The target is a DUF2750 domain-containing protein from Kingella negevensis.

Target sequence: MIIQNDPRYDAFIKNVVKNQIVYTLQDDQNFFAECPSEEYDDELGDPVAVLCFWDSEADTLACKQDEWENFTLETVPLDEFLGNVIMDMDEYHKLVGVAFDAELYGTEIEPVELLADLLDEIEAQDLADEFEQFDEWRSYQKKWFAQTEEPHIVH

Starting minibinder: SLSRSELVRAIIEYLESQGLEYEIEEDGDELRVVFYVEVRGELVPIEMVLDFDEYDPERILRRVKRRVDMALFNAKAEKEQDEYRRRYGDR

Predicted starting complex, target first:
Amino acid sequence: MIIQNDPRYDAFIKNVVKNQIVYTLQDDQNFFAECPSEEYDDELGDPVAVLCFWDSEADTLACKQDEWENFTLETVPLDEFLGNVIMDMDEYHKLVGVAFDAELYGTEIEPVELLADLLDEIEAQDLADEFEQFDEWRSYQKKWFAQTEEPHIVH
Amino acid sequence: SLSRSELVRAIIEYLESQGLEYEIEEDGDELRVVFYVEVRGELVPIEMVLDFDEYDPERILRRVKRRVDMALFNAKAEKEQDEYRRRYGDR
Repeated sequence: MIIQNDPRYDAFIKNVVKNQIVYTLQDDQNFFAECPSEEYDDELGDPVAVLCFWDSEADTLACKQDEWENFTLETVPLDEFLGNVIMDMDEYHKLVGVAFDAELYGTEIEPVELLADLLDEIEAQDLADEFEQFDEWRSYQKKWFAQTEEPHIVH
Repeated sequence: SLSRSELVRAIIEYLESQGLEYEIEEDGDELRVVFYVEVRGELVPIEMVLDFDEYDPERILRRVKRRVDMALFNAKAEKEQDEYRRRYGDR
């Protein structure tokens, strides 16, 4: 179920663009913290993997428990997140867990849908010129949306 | 809203739906849940102690389900990694 009016999601979008940093938890091989989706299964009936990211150090450290107790807090520059991390998650059919709380509750979203919202916020904050690859990322996002839209009534 | 007895029943129902062995004890305002996950051919106990004063029943149920789901997710990931090594050697 998609969380309607999720203020943590909205804050993530604004803060990540403002600060141009994404917070992560990474294991000793630098793989991102991941958990099973609460809503989506793959074609084999297994939960889709959700990779988790935060907009603040405090919220990130609140999740550093259980299987993630020994993970390390690391930051990723926003341009690297958009150009590399999102693209890898889309290629490997992962979901994004956005600013989960300590109980791992929060918005799960497709990587390219998150990309769209981040690019819209970059434009809203008048920062597009700071990202050399902005047009490339926007083109990727539009192509993805065109390929994934369901047919409607023929126009 | 769930009563305490409805909560315990829902937890048991979920654990049984996943085919897991478990132990559940209620002691005053504490709920102790232990379930067993197979990792590398051995049953590994995972224990949760939850406090009814800190959490309502619906949150307790979600926390138990989430913990179970995470443990099963990681156990499956380890099994797949071990099968890869067996098939292709250490890399």

Every structure and effect described here is computed, and none comes from a binding measurement.

## Mutant 1: positions 66 and 67

In the binder's second helix, Arg66 hydrogen-bonds to the backbone of target Pro36 and Leu104, while Arg67 forms salt bridges with target Asp66 and Glu67. What follows from changing arginine 66 to histidine and arginine 67 to tyrosine?

Prediction: The mutant is far inferior by the score to the starting design, our first template. It cannot be placed reliably, perhaps because two long cations are gone from an acidic surface.

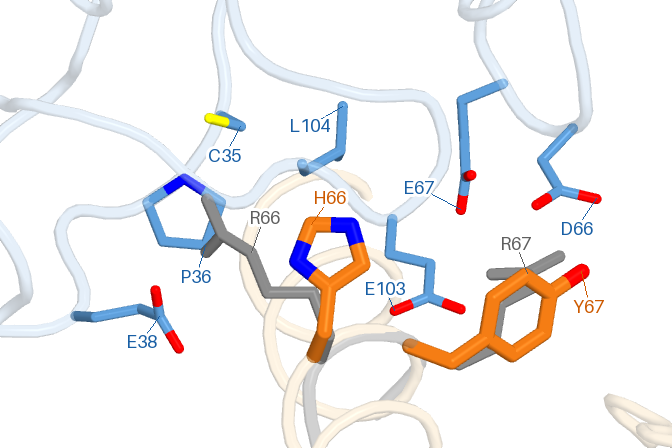
His66 and Tyr67 are overlaid on the template's pose near target Pro36, Asp66, Glu67 and Leu104, with old side chains gray, new ones orange and target residues blue. Each close-up shows one of several predicted models, with close polar atoms joined by dashes; the text goes by what most predictions agree on, which may be fewer bonds.

## Mutant 2: positions 69 and 73

On the same helix, Asp69 grazes target Pro36, and Phe73 rests on target Glu34, Cys35, Pro36 and Ala49. How does changing aspartate 69 to histidine and phenylalanine 73 to glutamine affect binding?

Prediction: Binding is predicted to weaken greatly, and no dependable pose emerges. Polar glutamine probably replaces the ring poorly on this largely nonpolar patch.

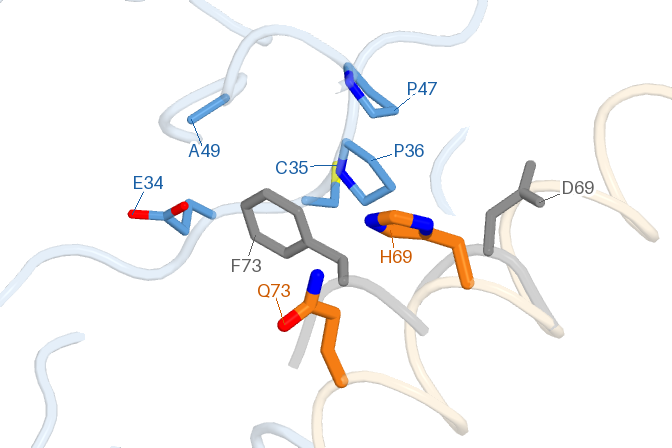
His69 and Gln73 are shown with target Glu34, Cys35, Pro36 and Ala49.

## Mutant 3: positions 67 and 76

Binder Arg67 pairs with target Asp66 and Glu67, and Lys76 with target Asp46. What if we change arginine 67 to lysine and lysine 76 to glutamate?

Prediction: The pair is predicted to be highly deleterious, leaving the binder's placement uncertain. Glu76 may repel the aspartate that lysine attracted.

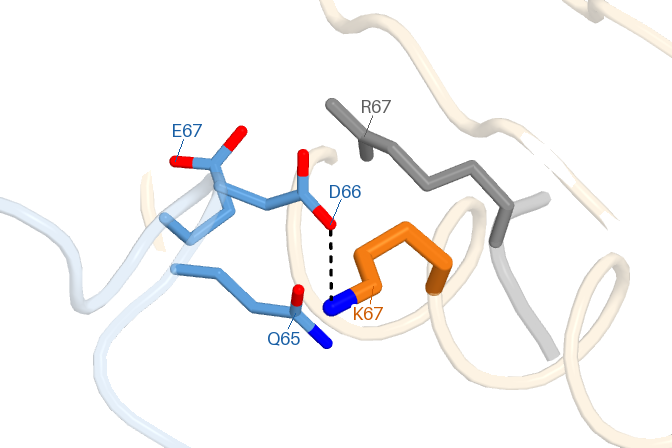
Lys67 is shown with target Gln65, Asp66 and Glu67.

## Mutant 4: positions 63 and 74

Binder Arg63 lies against target Glu103, and Asn74 against target Glu67. Does it matter if we change arginine 63 to asparagine and asparagine 74 to glutamine?

Prediction: By the score, this mutant is far inferior. Without a trustworthy pose, there are no contacts to explain why.

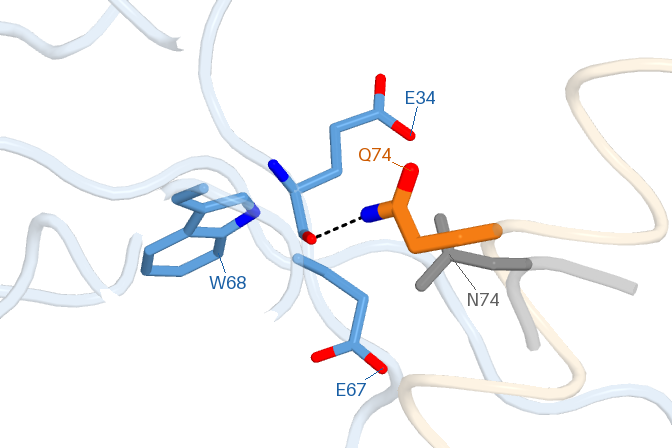
Gln74 is shown with target Glu34, Glu67 and Trp68.

## Mutant 5: positions 59 and 63

Two arginines on the second helix meet target Glu103, Arg59 through a salt bridge and Arg63 through packing. What comes of changing arginine 59 to histidine and arginine 63 to isoleucine?

Prediction: The changes are predicted to be beneficial, and this mutant becomes the template. His59 hydrogen-bonds to Glu103 and Ile63 packs against it. Shorter side chains may fit here without needing a charge, though neither change is tested alone.

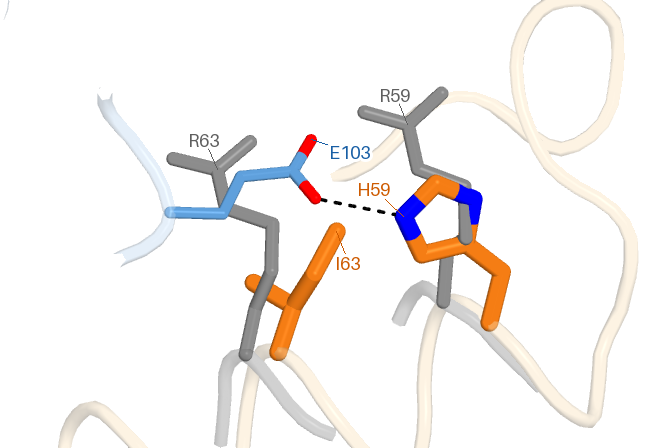
His59 and Ile63 are shown with target Glu103.

## Mutant 6: positions 48 and 77

Neither Met48, on the binder's third strand, nor Ala77, on its second helix, touches the target consistently. What happens on changing methionine 48 to arginine and alanine 77 to lysine?

Prediction: This mutant is superior by the score, and both changes join the template. Arg48 forms a salt bridge with target Asp66, and Lys77 with target Glu34. Two idle positions now reach acidic groups, which plausibly explains the gain.

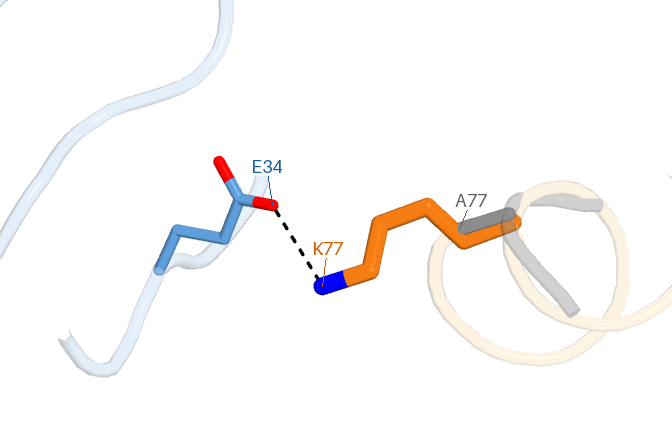
Lys77 is shown with target Glu34.

## Mutant 7: positions 74 and 81

Binder Asn74 touches target Glu67, while Gln81, further along the helix, has no lasting partner. What is the effect of changing asparagine 74 to threonine and glutamine 81 to arginine?

Prediction: The effect is predicted to be about neutral, so the template stays. Thr74 keeps the Glu67 contact, and Arg81 hydrogen-bonds to target Gln29. An extra bond at the edge may count for little.

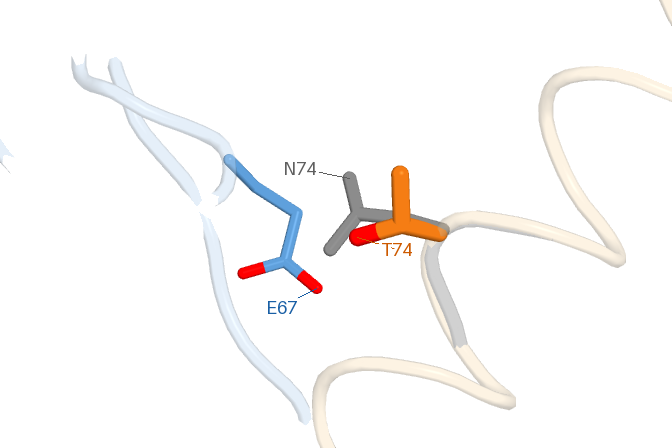
Thr74 is shown with target Glu67.

## Mutant 8: positions 62 and 66

In the current template, Arg62 leans on target Tyr105. Arg66 packs against target Glu38 and Leu104 besides making its backbone hydrogen bonds. How does the binder fare with arginine 62 to glutamate and arginine 66 to glycine?

Prediction: Much weaker binding is predicted. Glu62 only brushes Tyr105, Gly66 has no stable contact, and binder Met70 loses target Leu104. Glycine probably removes an anchor and may loosen the helix.

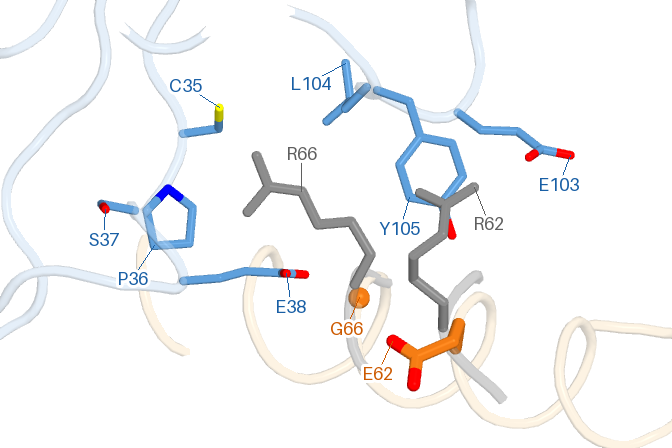
Glu62 and Gly66 are shown with target Pro36, Glu38, Leu104 and Tyr105.

## Mutant 9: positions 71 and 73

Binder Ala71 just reaches target Glu67, and Phe73 covers the patch around target Pro36. What do alanine 71 to glutamate and phenylalanine 73 to tryptophan do?

Prediction: They are predicted to be strongly deleterious. Trp73 keeps the same partners, but Glu71 sits close to Glu67, and binder Met70 loses target Trp68. Charge repulsion is a likely cause, though the larger ring may contribute.

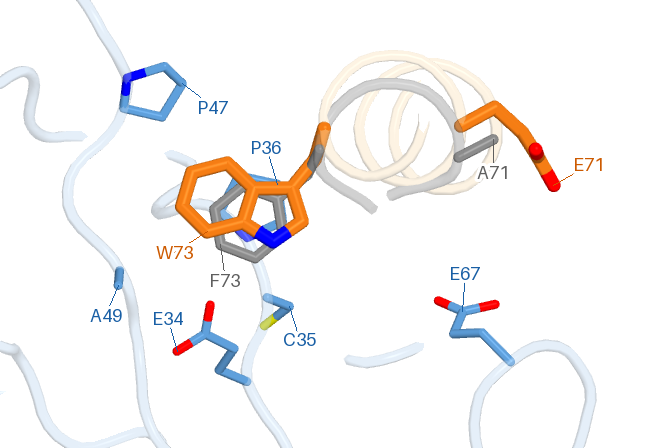
Glu71 and Trp73 are shown with target Glu34, Pro36, Ala49 and Glu67.

## Mutant 10: positions 63 and 74

Binder Ile63 packs against target Glu103, and Asn74 against target Glu67. Where do isoleucine 63 to glutamate and asparagine 74 to tyrosine leave the design?

Prediction: It is far inferior by the score and has no convincing pose. Glu63 may repel Glu103, and tyrosine may be too bulky.

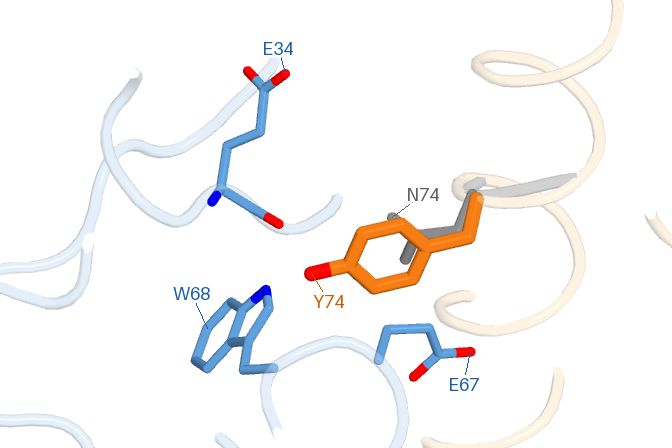
Tyr74 is overlaid on the template's pose near target Glu34, Glu67 and Trp68.

## Mutant 11: positions 66 and 77

Binder Arg66 bonds to the target backbone, and Lys77 pairs with target Glu34. What results from arginine 66 to isoleucine and lysine 77 to glutamate?

Prediction: The changes are predicted to weaken binding sharply. The pose shifts, Ile66 retains only target Glu38, and Glu77 faces the like-charged Glu34. Lost hydrogen bonds and repulsion probably both matter.

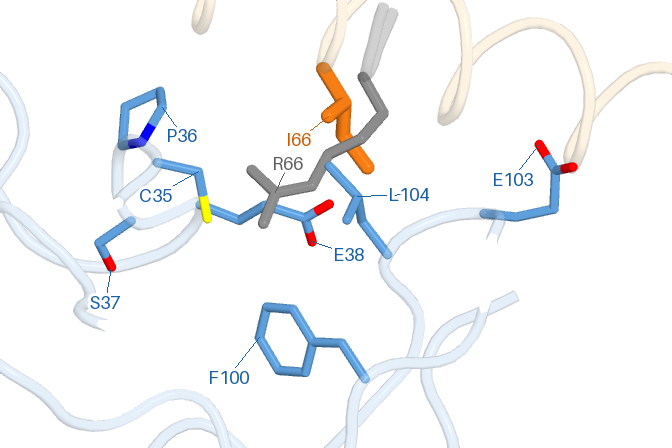
Ile66 is shown with target Pro36, Glu38 and Leu104.

## Mutant 12: positions 62 and 74

Binder Arg62 contacts target Tyr105, and Asn74 contacts target Glu67. What should we expect from arginine 62 to phenylalanine and asparagine 74 to lysine?

Prediction: The mutant is inferior by the score. Phe62 packs against target Glu38 and Tyr105, and Lys74 touches Glu67 without a salt bridge. These contacts do not explain the decline.

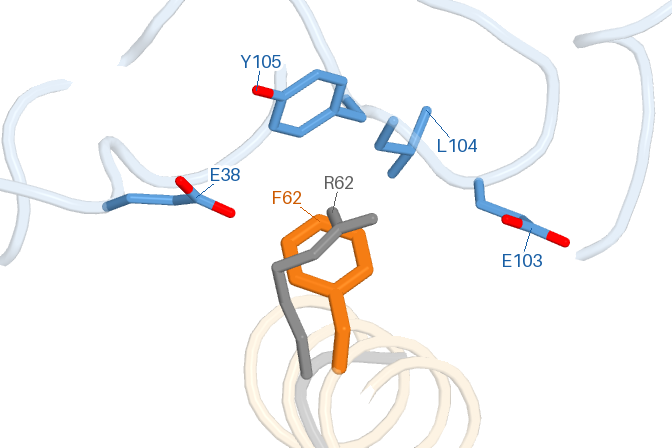
Phe62 is shown with target Glu38, Leu104 and Tyr105.

## Mutant 13: positions 62 and 70

Binder Arg62 rests on target Tyr105, while Met70 nestles among target Cys35, Glu67, Trp68 and Leu104. What about arginine 62 to valine and methionine 70 to isoleucine?

Prediction: A large weakening of binding is predicted. Val62 loses steady contact, and Ile70 meets only target Pro36 and Leu104. These short, branched side chains seem to lack the necessary reach.

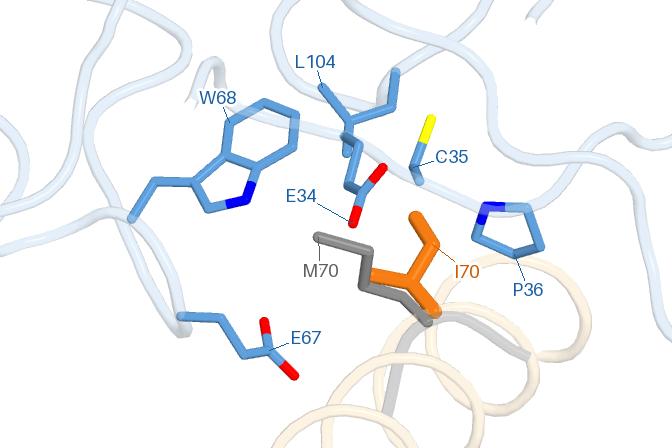
Ile70 is shown with target Cys35, Pro36, Glu67, Trp68 and Leu104.

## Mutant 14: positions 71 and 73

Binder Ala71 skims target Glu67, and Phe73 spans target Glu34, Cys35, Pro36 and Ala49. How do alanine 71 to valine and phenylalanine 73 to leucine compare?

Prediction: They are predicted to be deleterious. Val71 still only skims Glu67, and Leu73 keeps just Pro36. Binder Lys76 and Lys77 lose their salt bridges, although Leu50 and Tyr55 gain contacts around target Glu103. Leucine may cover too little of the patch.

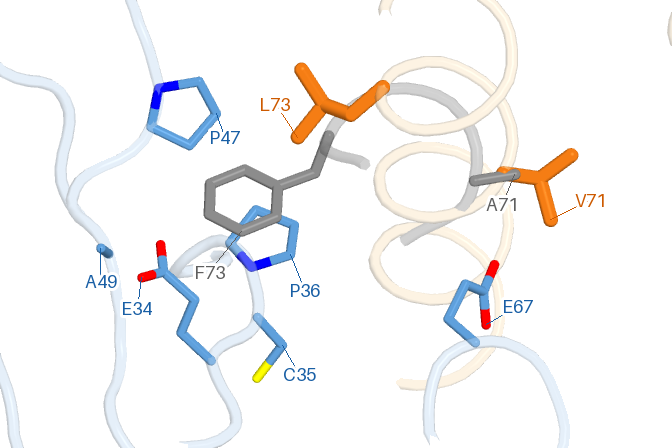
Val71 and Leu73 are shown with target Glu34, Pro36, Ala49 and Glu67.

## Mutant 15: positions 67 and 69

Binder Arg67 bridges target Asp66 and Glu67, while Asp69 hardly reaches target Pro36. What is the outcome of arginine 67 to lysine and aspartate 69 to valine?

Prediction: The score marks this mutant as far inferior. Val69 packs against Pro36, but Lys67 pairs only with Glu67, and binder Asn74 loses its contact. Arginine's broad charged group may be needed to hold both acids.

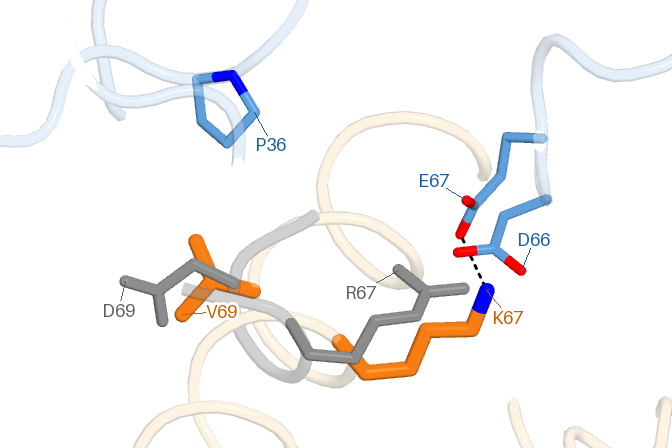
Lys67 and Val69 are shown with target Pro36, Asp66 and Glu67.

## Mutant 16: positions 66 and 74

Binder Arg66 reaches the backbone of target Pro36 and Leu104, and Asn74 adjoins target Glu67. What happens with arginine 66 to histidine and asparagine 74 to aspartate?

Prediction: Binding is predicted to weaken substantially. His66 hydrogen-bonds to target Glu38 and touches Tyr105 but misses the backbone, while Asp74 brings negative charge beside Glu67. Either could be responsible.

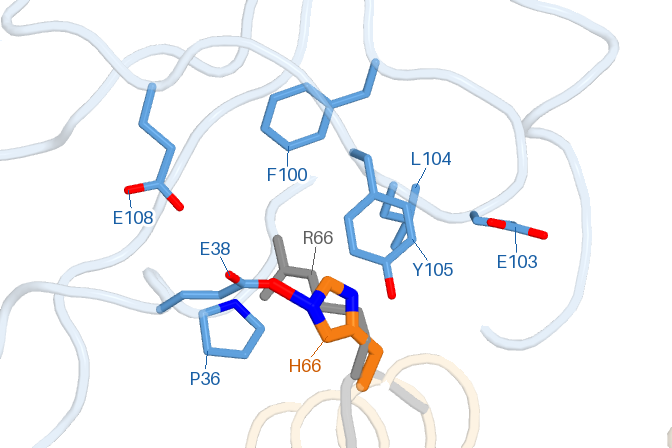
His66 is shown with target Pro36, Glu38, Leu104 and Tyr105.

## What the target wants

The best design is mutant 6, which carries Arg48, His59, Ile63 and Lys77. It is far superior to the start by the score, and its interface is modelled with confidence.

Final sequence: SLSRSELVRAIIEYLESQGLEYEIEEDGDELRVVFYVEVRGELVPIERVLDFDEYDPEHILRIVKRRVDMALFNAKKEKEQDEYRRRYGDR

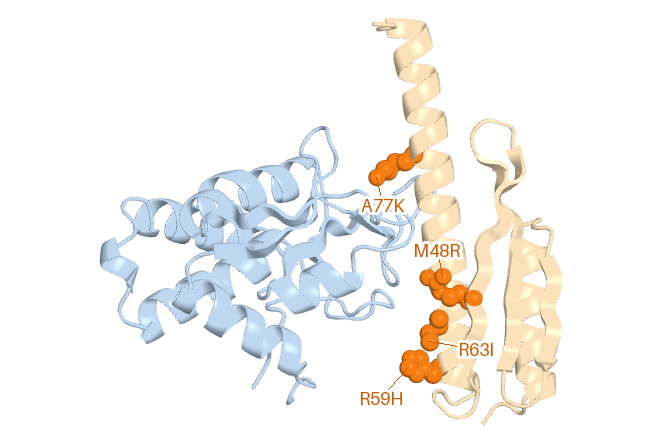
The final complex shows the target in pale blue, the binder in pale orange and the changed side chains as orange spheres.

The predictions favor a helix with a nonpolar center flanked by positive charges. At the center, binder position 70 suits a long, flexible methionine that reaches target Cys35 and Trp68, and position 73 suits phenylalanine over target Pro36 and Ala49. Arginine is favored at 66 for the target backbone, and at 67 for target Asp66 and Glu67.

Around them, binder Arg48, Lys76 and Lys77 pair with target Asp66, Asp46 and Glu34, respectively. Binder Arg62 and Ile63 supply packing against target Tyr105 and Glu103, and position 74 appears to prefer a small, uncharged polar residue.

The predictions disfavor acidic side chains facing the target's own acids, and shorter replacements at 62, 66, 67, 70 and 73. Since every mutant combines two changes, these preferences for single positions remain inferences.